Researcher: The target is a bacterial ketoacyl reductase: MSHAAKALIVITGASSGIGLATAKLLSSRGHALLLLARRVEPMNALNLPNTLCRAVDVTDIDAFSAAVKEAQQQFGPIDALVNNAA

The starting antibody Fv, numbered sequentially along each chain, is: VH: EVQLVQSGAEVKKPGASVKVSCKASGYTFNLYMMHWVRQAPGQGLEWIGGIFPYFGTTSYRQKFQGRVTMTADTSTSTVYMELSSLRSEDTAVYYCARFLFIQDGDTYAFAFDVWGQGTLVTVSS VL: DVQVTQSPSSLSASVGDRVTITCRSSQSVEDSKGYKSLSWYLHKPGKAPQLLIYEASNRLSGVPDRFSGSGSGTDFTLTISSLQPEDFATYYCMQNSVTTATFGQGTKVEIK

Modelled complex:
């Protein structure tokens, strides 16, 4: 079964109501996800398959790059980003 | 206002290379994919490939694999597309376009929402 | 690779006419949840293309309601209910994944 091997999507601001809904929607389409926000707890509570959650601000270049590298090692190269952060 | 402004028209000989630029403004440049689409005279739109600027990762249509290179310069918010070993059939208007997630309630898509003005590349002897 | 074929390649019509353009994909663009990765674009010579419709039937904000899209599986339709002078253009459907895109060959709508 092909699940999300080719379509790793990064969602910023993913702990918001809109960001959480977007994560659920893209996960339901079979995407692997990297969910990023300042607080990790709302994202972890979704318990989505093929999903990595990290407390990261994308303006912190080192932290963002590290999170993406970790996600790519698990799910393959990043294919897209949904920018939901203010 | 989101804008994509491309470099000017180019005239090239067969076998040469061309490098077209696309400068973005009005959004967080490195966090959105940028794609390139061309239209040859009398032909339809043809997707070439795309780049995610933050990491420089690319996806190319198989037809162009080996001849196209896309790069991004985050310091200038500019994407470049270089096409090598030019042939007469590469004569076309080349567009950059931002690839964006669009969502309205339970519906969504990825689509090209903002396009550059186009760059005419003419390949002739 | 997914192939996308439009019909007709061109048509002639008058202001006020109802115009229907079809788009057929070689593979279903619909996932198991009913989401359709198909969009419609309008393109005039010397201008950048414009997105009209995404996910087969959703008009982009600002697109007049005379434009409508429908379809499922492999067969999709763009309808212009009452053609206006500014609607004479070439229309493209596009199928995409997250990283790839395929345009149909286009349908040129010309004034009769």
């Amino acid at each position: 079964m092909s699940h999300a091997a080719k379509a790793l999507i990064v969602i910023t601001g993913a702990s918001s109501g809109i960001g959480l809904a977007t994560a659920k929607l893209l996960s339901s389409r079979g995407h692997a996800l990297l969910l990023l926000a300042r607080r990790v707890e709302p994202m972890n509570a979704l318990n989505l398959p093929n999903t990595l959650c990290r407390a990261v601000d994308v303006t912190d270049i080192d932290a963002f790059s590290a999170a993406v590298k970790e996600a790519q090692q698990q799910f393959g190269p990043i294919d897209a980003l949904v920018n939901n952060a203010a | 206002e989101v804008q994509l402004v491309q470099s000017g028209a180019e005239v090239k000989k067969p076998g040469a290379s061309v490098k077209v630029s696309c400068k973005a403004s009005g959004y967080t440049f490195n966090l959105y994919m940028m794609h390139w689409v061309r239209q040859a005279p009398g032909q339809g739109l043809e997707w070439i490939g795309g780049i995610f600027p933050y990491f420089g990762t690319t996806s190319y249509r198989q037809k162009f694999q080996g001849r196209v290179t896309m790069t991004a310069d985050t310091s200038t918010s500019t994407v470049y597309m270089e096409l090598s070993s030019l042939r007469s059939e590469d004569t076309a208007v080349y567009y950059c376009a931002r690839f964006l997630f669009i969502q309205d309630g339970d519906t969504y898509a990825f689509a090209f929402d903002v396009w550059g003005q186009g760059t005419l590349v003419t390949v002739s002897s | 690779d997914v192939q996308v074929t439009q019909s007709p390649s061109s048509l002639s019509a008058s202001v006020g006419d109802r115009v229907t353009i079809t788009c057929r994909s070689s593979q279903s663009v619909e996932d198991s949840k009913g989401y359709k990765s198909l969009s419609w674009y309008l393109h005039k010579p010397g201008k950048a293309p414009q997105l009209l419709i995404y996910e087969a039937s959703n008009r982009l904000s600002g697109v007049p309601d005379r434009f409508s899209g429908s379809g499922s599986g492999t067969d999709f339709t763009l309808t212009i209910s009452s053609l206006q002078p500014e609607d004479f253009a070439t229309y493209y459907c596009m199928q995409n994944s997250v990283t790839t895109a395929t345009f149909g060959q286009g349908t040129k709508v010309e004034i009769k």

Modeller: All structures here are predicted, and the binding outcomes are computed from them rather than measured.

Researcher: VH Met33 rests against target Ala80, and VL Asp31 forms a salt bridge with target Arg29. Is binding better after VH M33H/VL D31Y, or not?

Modeller: Not; it's predicted to be worse. The variant cannot be placed reliably, so its contacts are unknown. Losing the charge pair may hurt, but either mutation could be responsible.

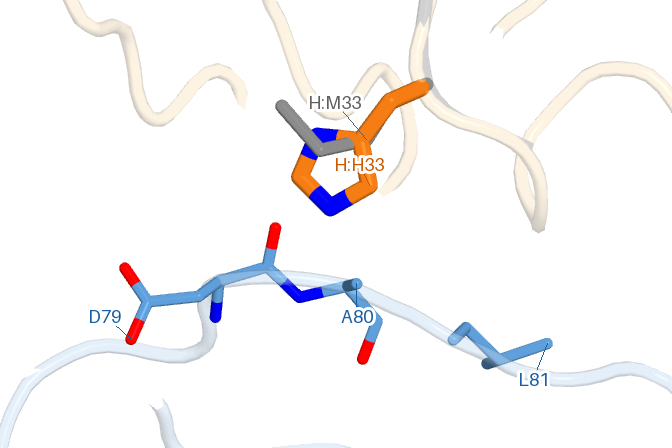
VH M33H overlaid on the earlier pose near target Asp79, Ala80 and Leu81, with the old side chain gray, the new orange and target residues blue. Throughout, dashed lines are the polar contacts of just the one model drawn; the text follows the consensus of the predictions, so the two can differ.

Researcher: VH Phe55 lies against target Ser65, Val68 and Ile78. I only have budget for variants that improve binding. Does VH F55T qualify?

Modeller: It doesn't; predicted binding goes down. No dependable pose emerges, but threonine is probably too small and polar to cover this largely hydrophobic patch.

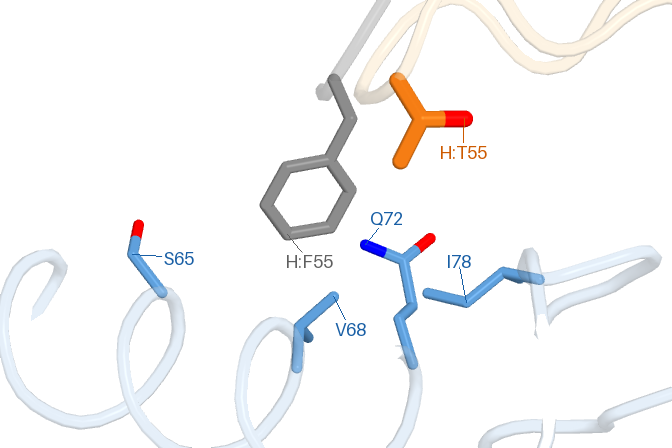
VH F55T with target Ser65, Val68, Gln72 and Ile78.

Researcher: VL Ser97, in CDR-L3, makes no consistent target contact. Would VL S97E make the binder better?

Modeller: Probably, yes, by a large predicted margin, and this becomes the reference. The glutamate only grazes target Asp79. However, VL Thr99 switches from packing against Asp79 to hydrogen bonding with its backbone and side chain, while VL Val98 leaves target Ala80. The benefit may come indirectly, from how the loop sits.

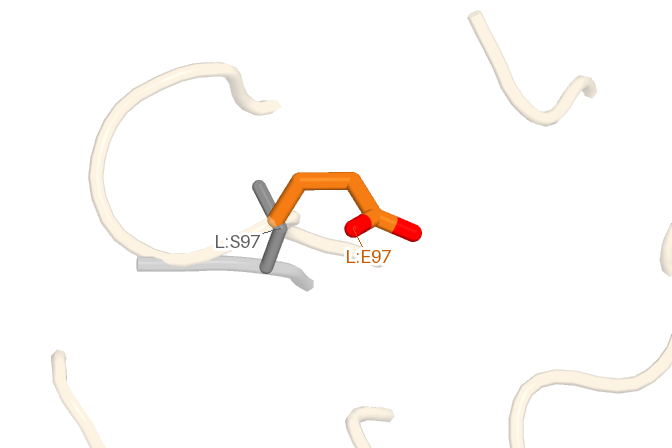
VL S97E, with no target residue close enough to draw.

Researcher: VH Gln103 hydrogen bonds to target Thr22, and VL Tyr35 leans on target Arg29. Should VH Q103R/VL Y35F bind worse than the reference?

Modeller: No, it is expected to bind better, and both mutations carry forward. VH Arg103 keeps the hydrogen bond and also reaches target Leu25, while VL Phe35 still meets Arg29. Arginine's longer aliphatic stretch may help, but neither mutation can be credited alone.

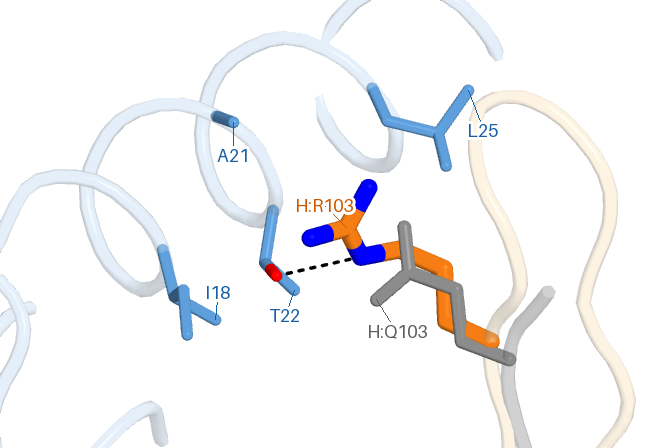
VH Q103R with target Ile18, Ala21, Thr22 and Leu25.

Researcher: VH Leu31, in CDR-H1, touches target Phe64 and Asn83. Following VH L31I, how does the binder compare with the reference?

Modeller: It is predicted to bind worse. Isoleucine retains Asn83 but loses Phe64, suggesting that branching nearer the backbone fits poorly against that ring.

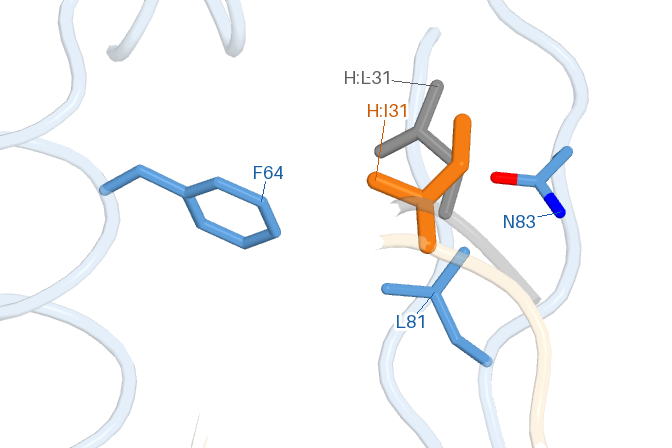
VH L31I with target Phe64, Leu81 and Asn83.

Researcher: VL Lys33, in CDR-L1, has a backbone hydrogen bond with target Arg29. How does VL K33D alter recognition?

Modeller: Predicted recognition is about unchanged, so the reference stays. Aspartate forms a salt bridge with Arg29, while VL Thr99 trades its hydrogen bond to the target's Asp79 backbone for packing. These changes may offset each other.

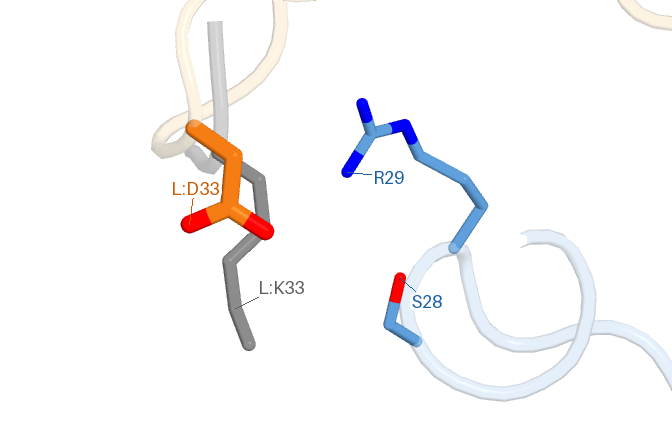
VL K33D with target Ser28 and Arg29.

Researcher: VL Val98, in CDR-L3, sits against target Ala7 and Asp79. Is binding better after VL V98A, or not?

Modeller: Not; it's far worse in the prediction. Alanine holds no lasting contact, and VL Thr99 loses its bond to the Asp79 backbone, though VH Arg103 picks up target Ala21. Valine's bulk probably helps seat the loop.

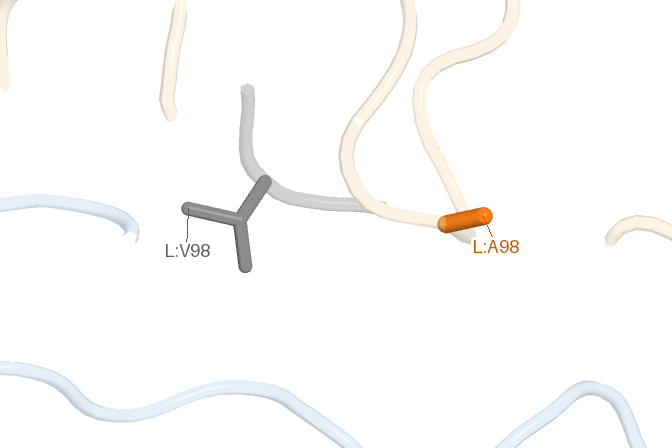
VL V98A, with the old binder overlaid on the new pose and no target residue near enough to draw.

Researcher: VL Phe35 rests on target Arg29. Does VL F35D qualify for my budget as an improvement?

Modeller: It doesn't; computed binding goes down, although aspartate keeps the contact and adds a salt bridge to Arg29. A ring, whether tyrosine or phenylalanine, may suit that arginine better than a carboxylate that is costly to strip of water.

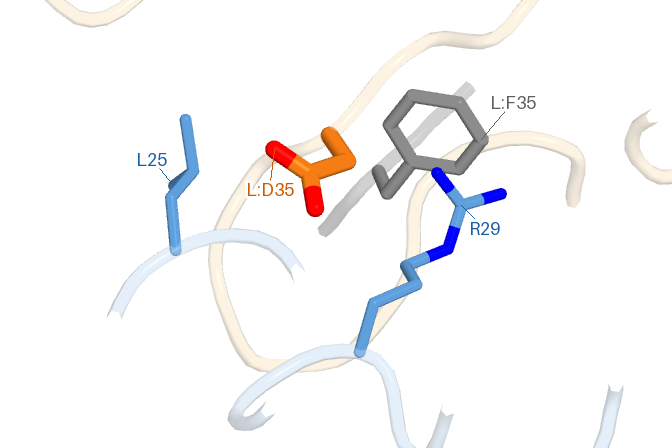
VL F35D with target Leu25 and Arg29.

Researcher: VH Tyr108 covers target Leu25, Leu26 and Arg29, and in the current reference VL Glu97 forms a salt bridge with target Lys6. Would VH Y108D/VL E97Y make the binder better?

Modeller: Probably not; the prediction looks far worse. VH Asp108 has just a backbone hydrogen bond with Arg29, and VL Tyr97 touches Lys6 without pairing charges. The pose shifts, rearranging other contacts. Uncovering the leucines and breaking the salt bridge may both matter, but their effects cannot be separated.

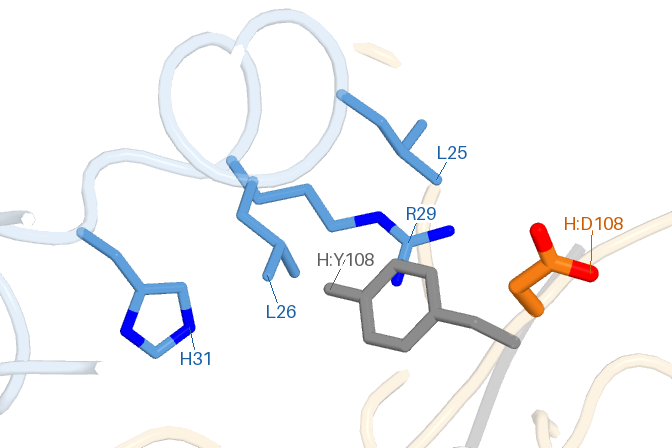
VH Y108D with target Leu25, Leu26, Arg29 and His31.

Researcher: VH Leu31 contacts target Phe64 and Asn83, while VH Asp106 skims target Leu25 and Arg29. Should VH L31Y/VH D106N bind worse than the reference?

Modeller: Yes, it is predicted to be worse. VH Asn106 gains a backbone hydrogen bond with Arg29, but VH Tyr31 keeps only Asn83. Losing Phe64 again, as with isoleucine, is a plausible cause, though the second mutation may contribute.

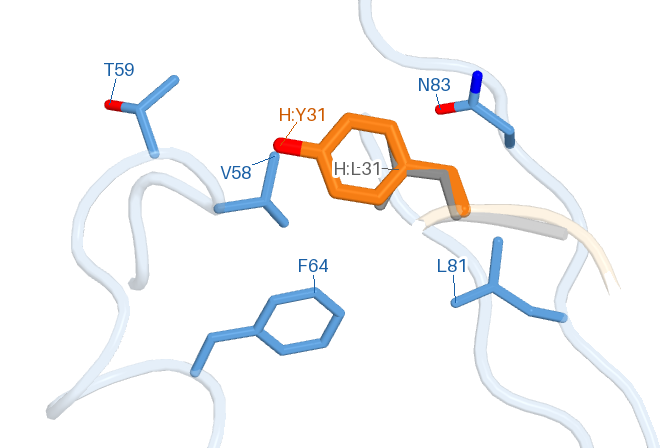
VH L31Y with target Val58, Phe64, Leu81 and Asn83.

Researcher: VH Tyr54, in CDR-H2, touches target Ile61 and hydrogen bonds to target Ser65. Following VH Y54I, how does the binder compare?

Modeller: It is predicted to bind better and becomes the reference. Isoleucine gives up the hydrogen bond but nestles against target Ile61 and Phe64. Hydrophobic fit seems to count for more on this part of the helix.

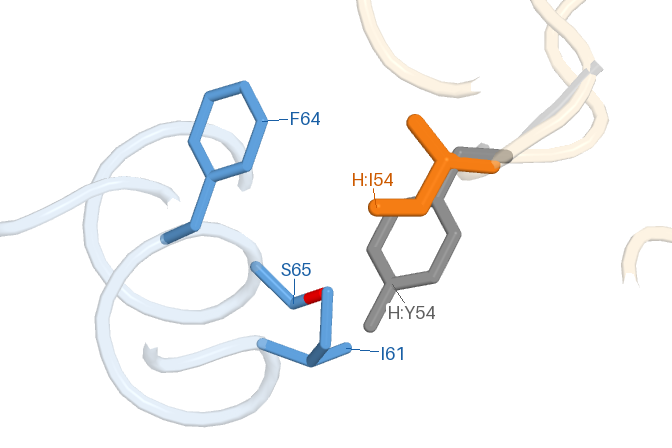
VH Y54I with target Ile61, Phe64 and Ser65.

Researcher: VL Gly34, in CDR-L1, only brushes target Arg29. How does VL G34A alter recognition?

Modeller: Modelled recognition worsens greatly. Alanine makes marginal contact with target Ala5, and hydrogen bonds elsewhere are both lost and gained. The contacts don't clearly explain so large a drop; perhaps the loop needs a backbone shape that favors glycine.

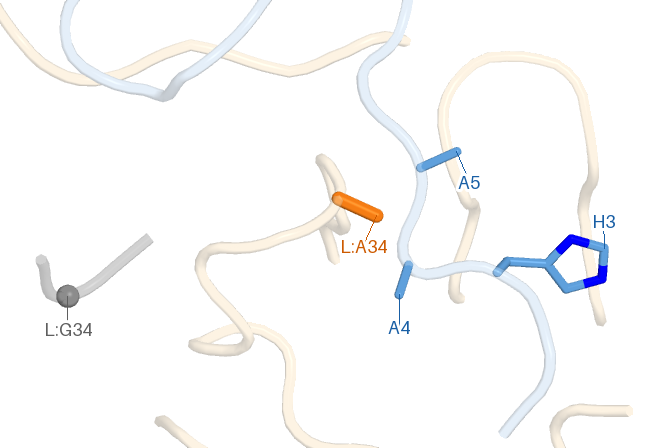
VL G34A near target His3, Ala4 and Ala5, with the old binder overlaid on the new pose.

Researcher: VH Phe52, in CDR-H2, presses against target Ile78, Ala80 and Leu81. Is binding better after VH F52N, or not?

Modeller: Not; it's predicted to be far worse. Asparagine scarcely reaches Ile78 and Leu81. VH Thr57 also loses target Gln72 and Ile78, and VL Thr99 loses its bond to the target's Asp79 backbone. A small amide probably cannot replace the ring on this nonpolar surface.

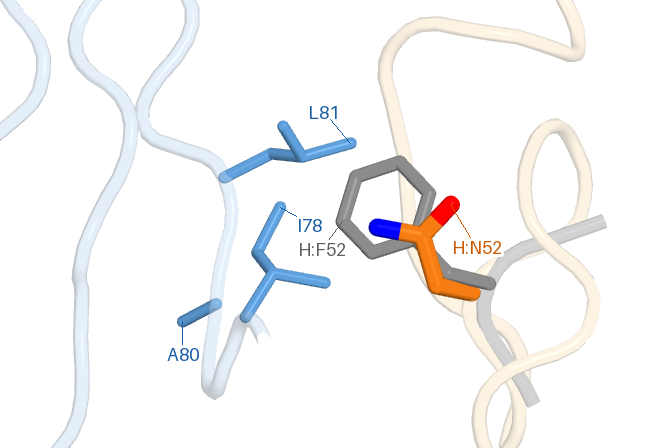
VH F52N with target Ile78, Ala80 and Leu81.

Researcher: VH Thr57 hydrogen bonds to target Gln72 and touches target Ile78. Does VH T57H qualify as an improvement?

Modeller: It doesn't; predicted binding is essentially flat, so threonine stays. Histidine keeps Ile78 but drops the Gln72 bond. VH Phe55 leaves Ile78, while VL Thr99 gains a hydrogen bond to target Asp79. The Gln72 bond appears dispensable, or readily compensated.

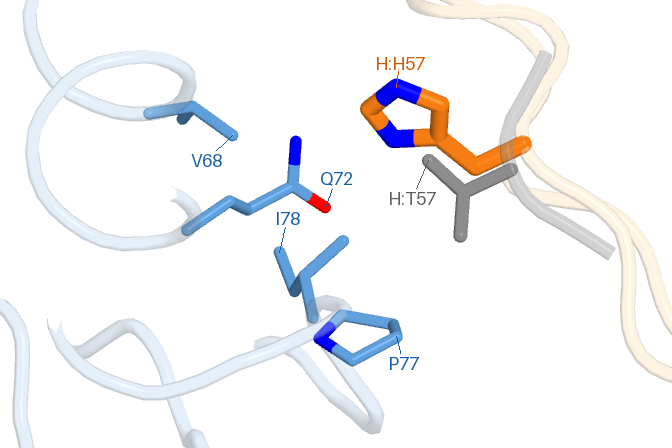
VH T57H with target Val68, Gln72, Pro77 and Ile78.

Researcher: VH Tyr32, in CDR-H1, hydrogen bonds to target Asn83. Would VH Y32N make the binder better?

Modeller: Probably not; the prediction looks worse. Asparagine finds no stable partner, likely because it is too short. Its neighbors gain some packing, but CDR-H2 loses contacts with target Gln72, Ile78 and Ala80.

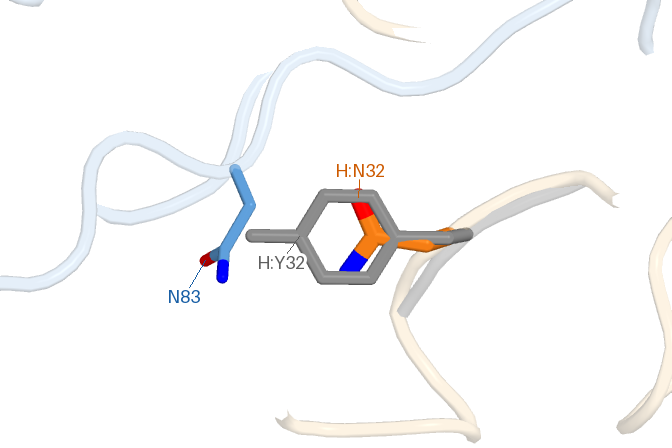
VH Y32N with target Asn83.

Researcher: Which design ranks best overall?

Modeller: The one carrying VH Y54I/Q103R and VL Y35F/S97E. It has a confidently modelled interface and is predicted to bind far better than the start: VH: EVQLVQSGAEVKKPGASVKVSCKASGYTFNLYMMHWVRQAPGQGLEWIGGIFPIFGTTSYRQKFQGRVTMTADTSTSTVYMELSSLRSEDTAVYYCARFLFIRDGDTYAFAFDVWGQGTLVTVSS VL: DVQVTQSPSSLSASVGDRVTITCRSSQSVEDSKGFKSLSWYLHKPGKAPQLLIYEASNRLSGVPDRFSGSGSGTDFTLTISSLQPEDFATYYCMQNEVTTATFGQGTKVEIK

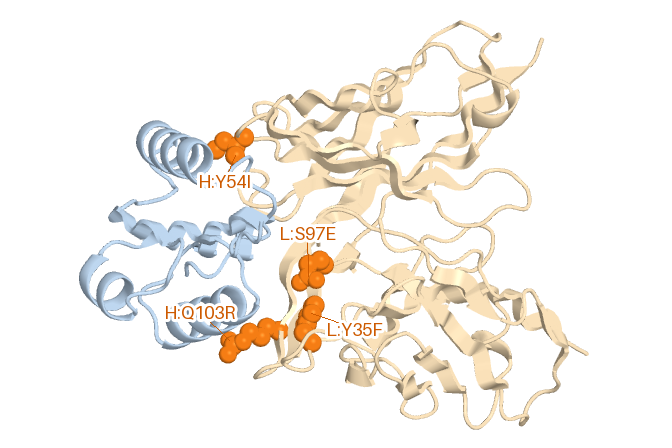
The final complex, with the target pale blue, the binder pale orange and side chains that differ from the start as orange spheres.

Researcher: What does this target want from a binder?

Modeller: The predictions favor hydrophobic coverage. That means aromatic VH Phe52 and Phe55 around target Ile78, aliphatic VH Leu31 and Ile54 against target Phe64, and VH Tyr108 over target Leu25 and Leu26. VH Phe101 and Phe110 also meet target Val82, though no variant tests them.

Around that core, they favor long hydrogen-bonding side chains: VH Tyr32 for target Asn83 and VH Arg103 for target Thr22, the latter assessed only alongside VL Phe35. Target Arg29 suits that phenylalanine ring together with acidic VL Asp31. CDR-L3 does best with VL Glu97, beside VL Val98 and Thr99 at target Asp79.

They disfavor replacing interface rings with small polar groups, trimming VL Val98 or enlarging VL Gly34, and extra salt bridges to target Arg29 bring no predicted gain.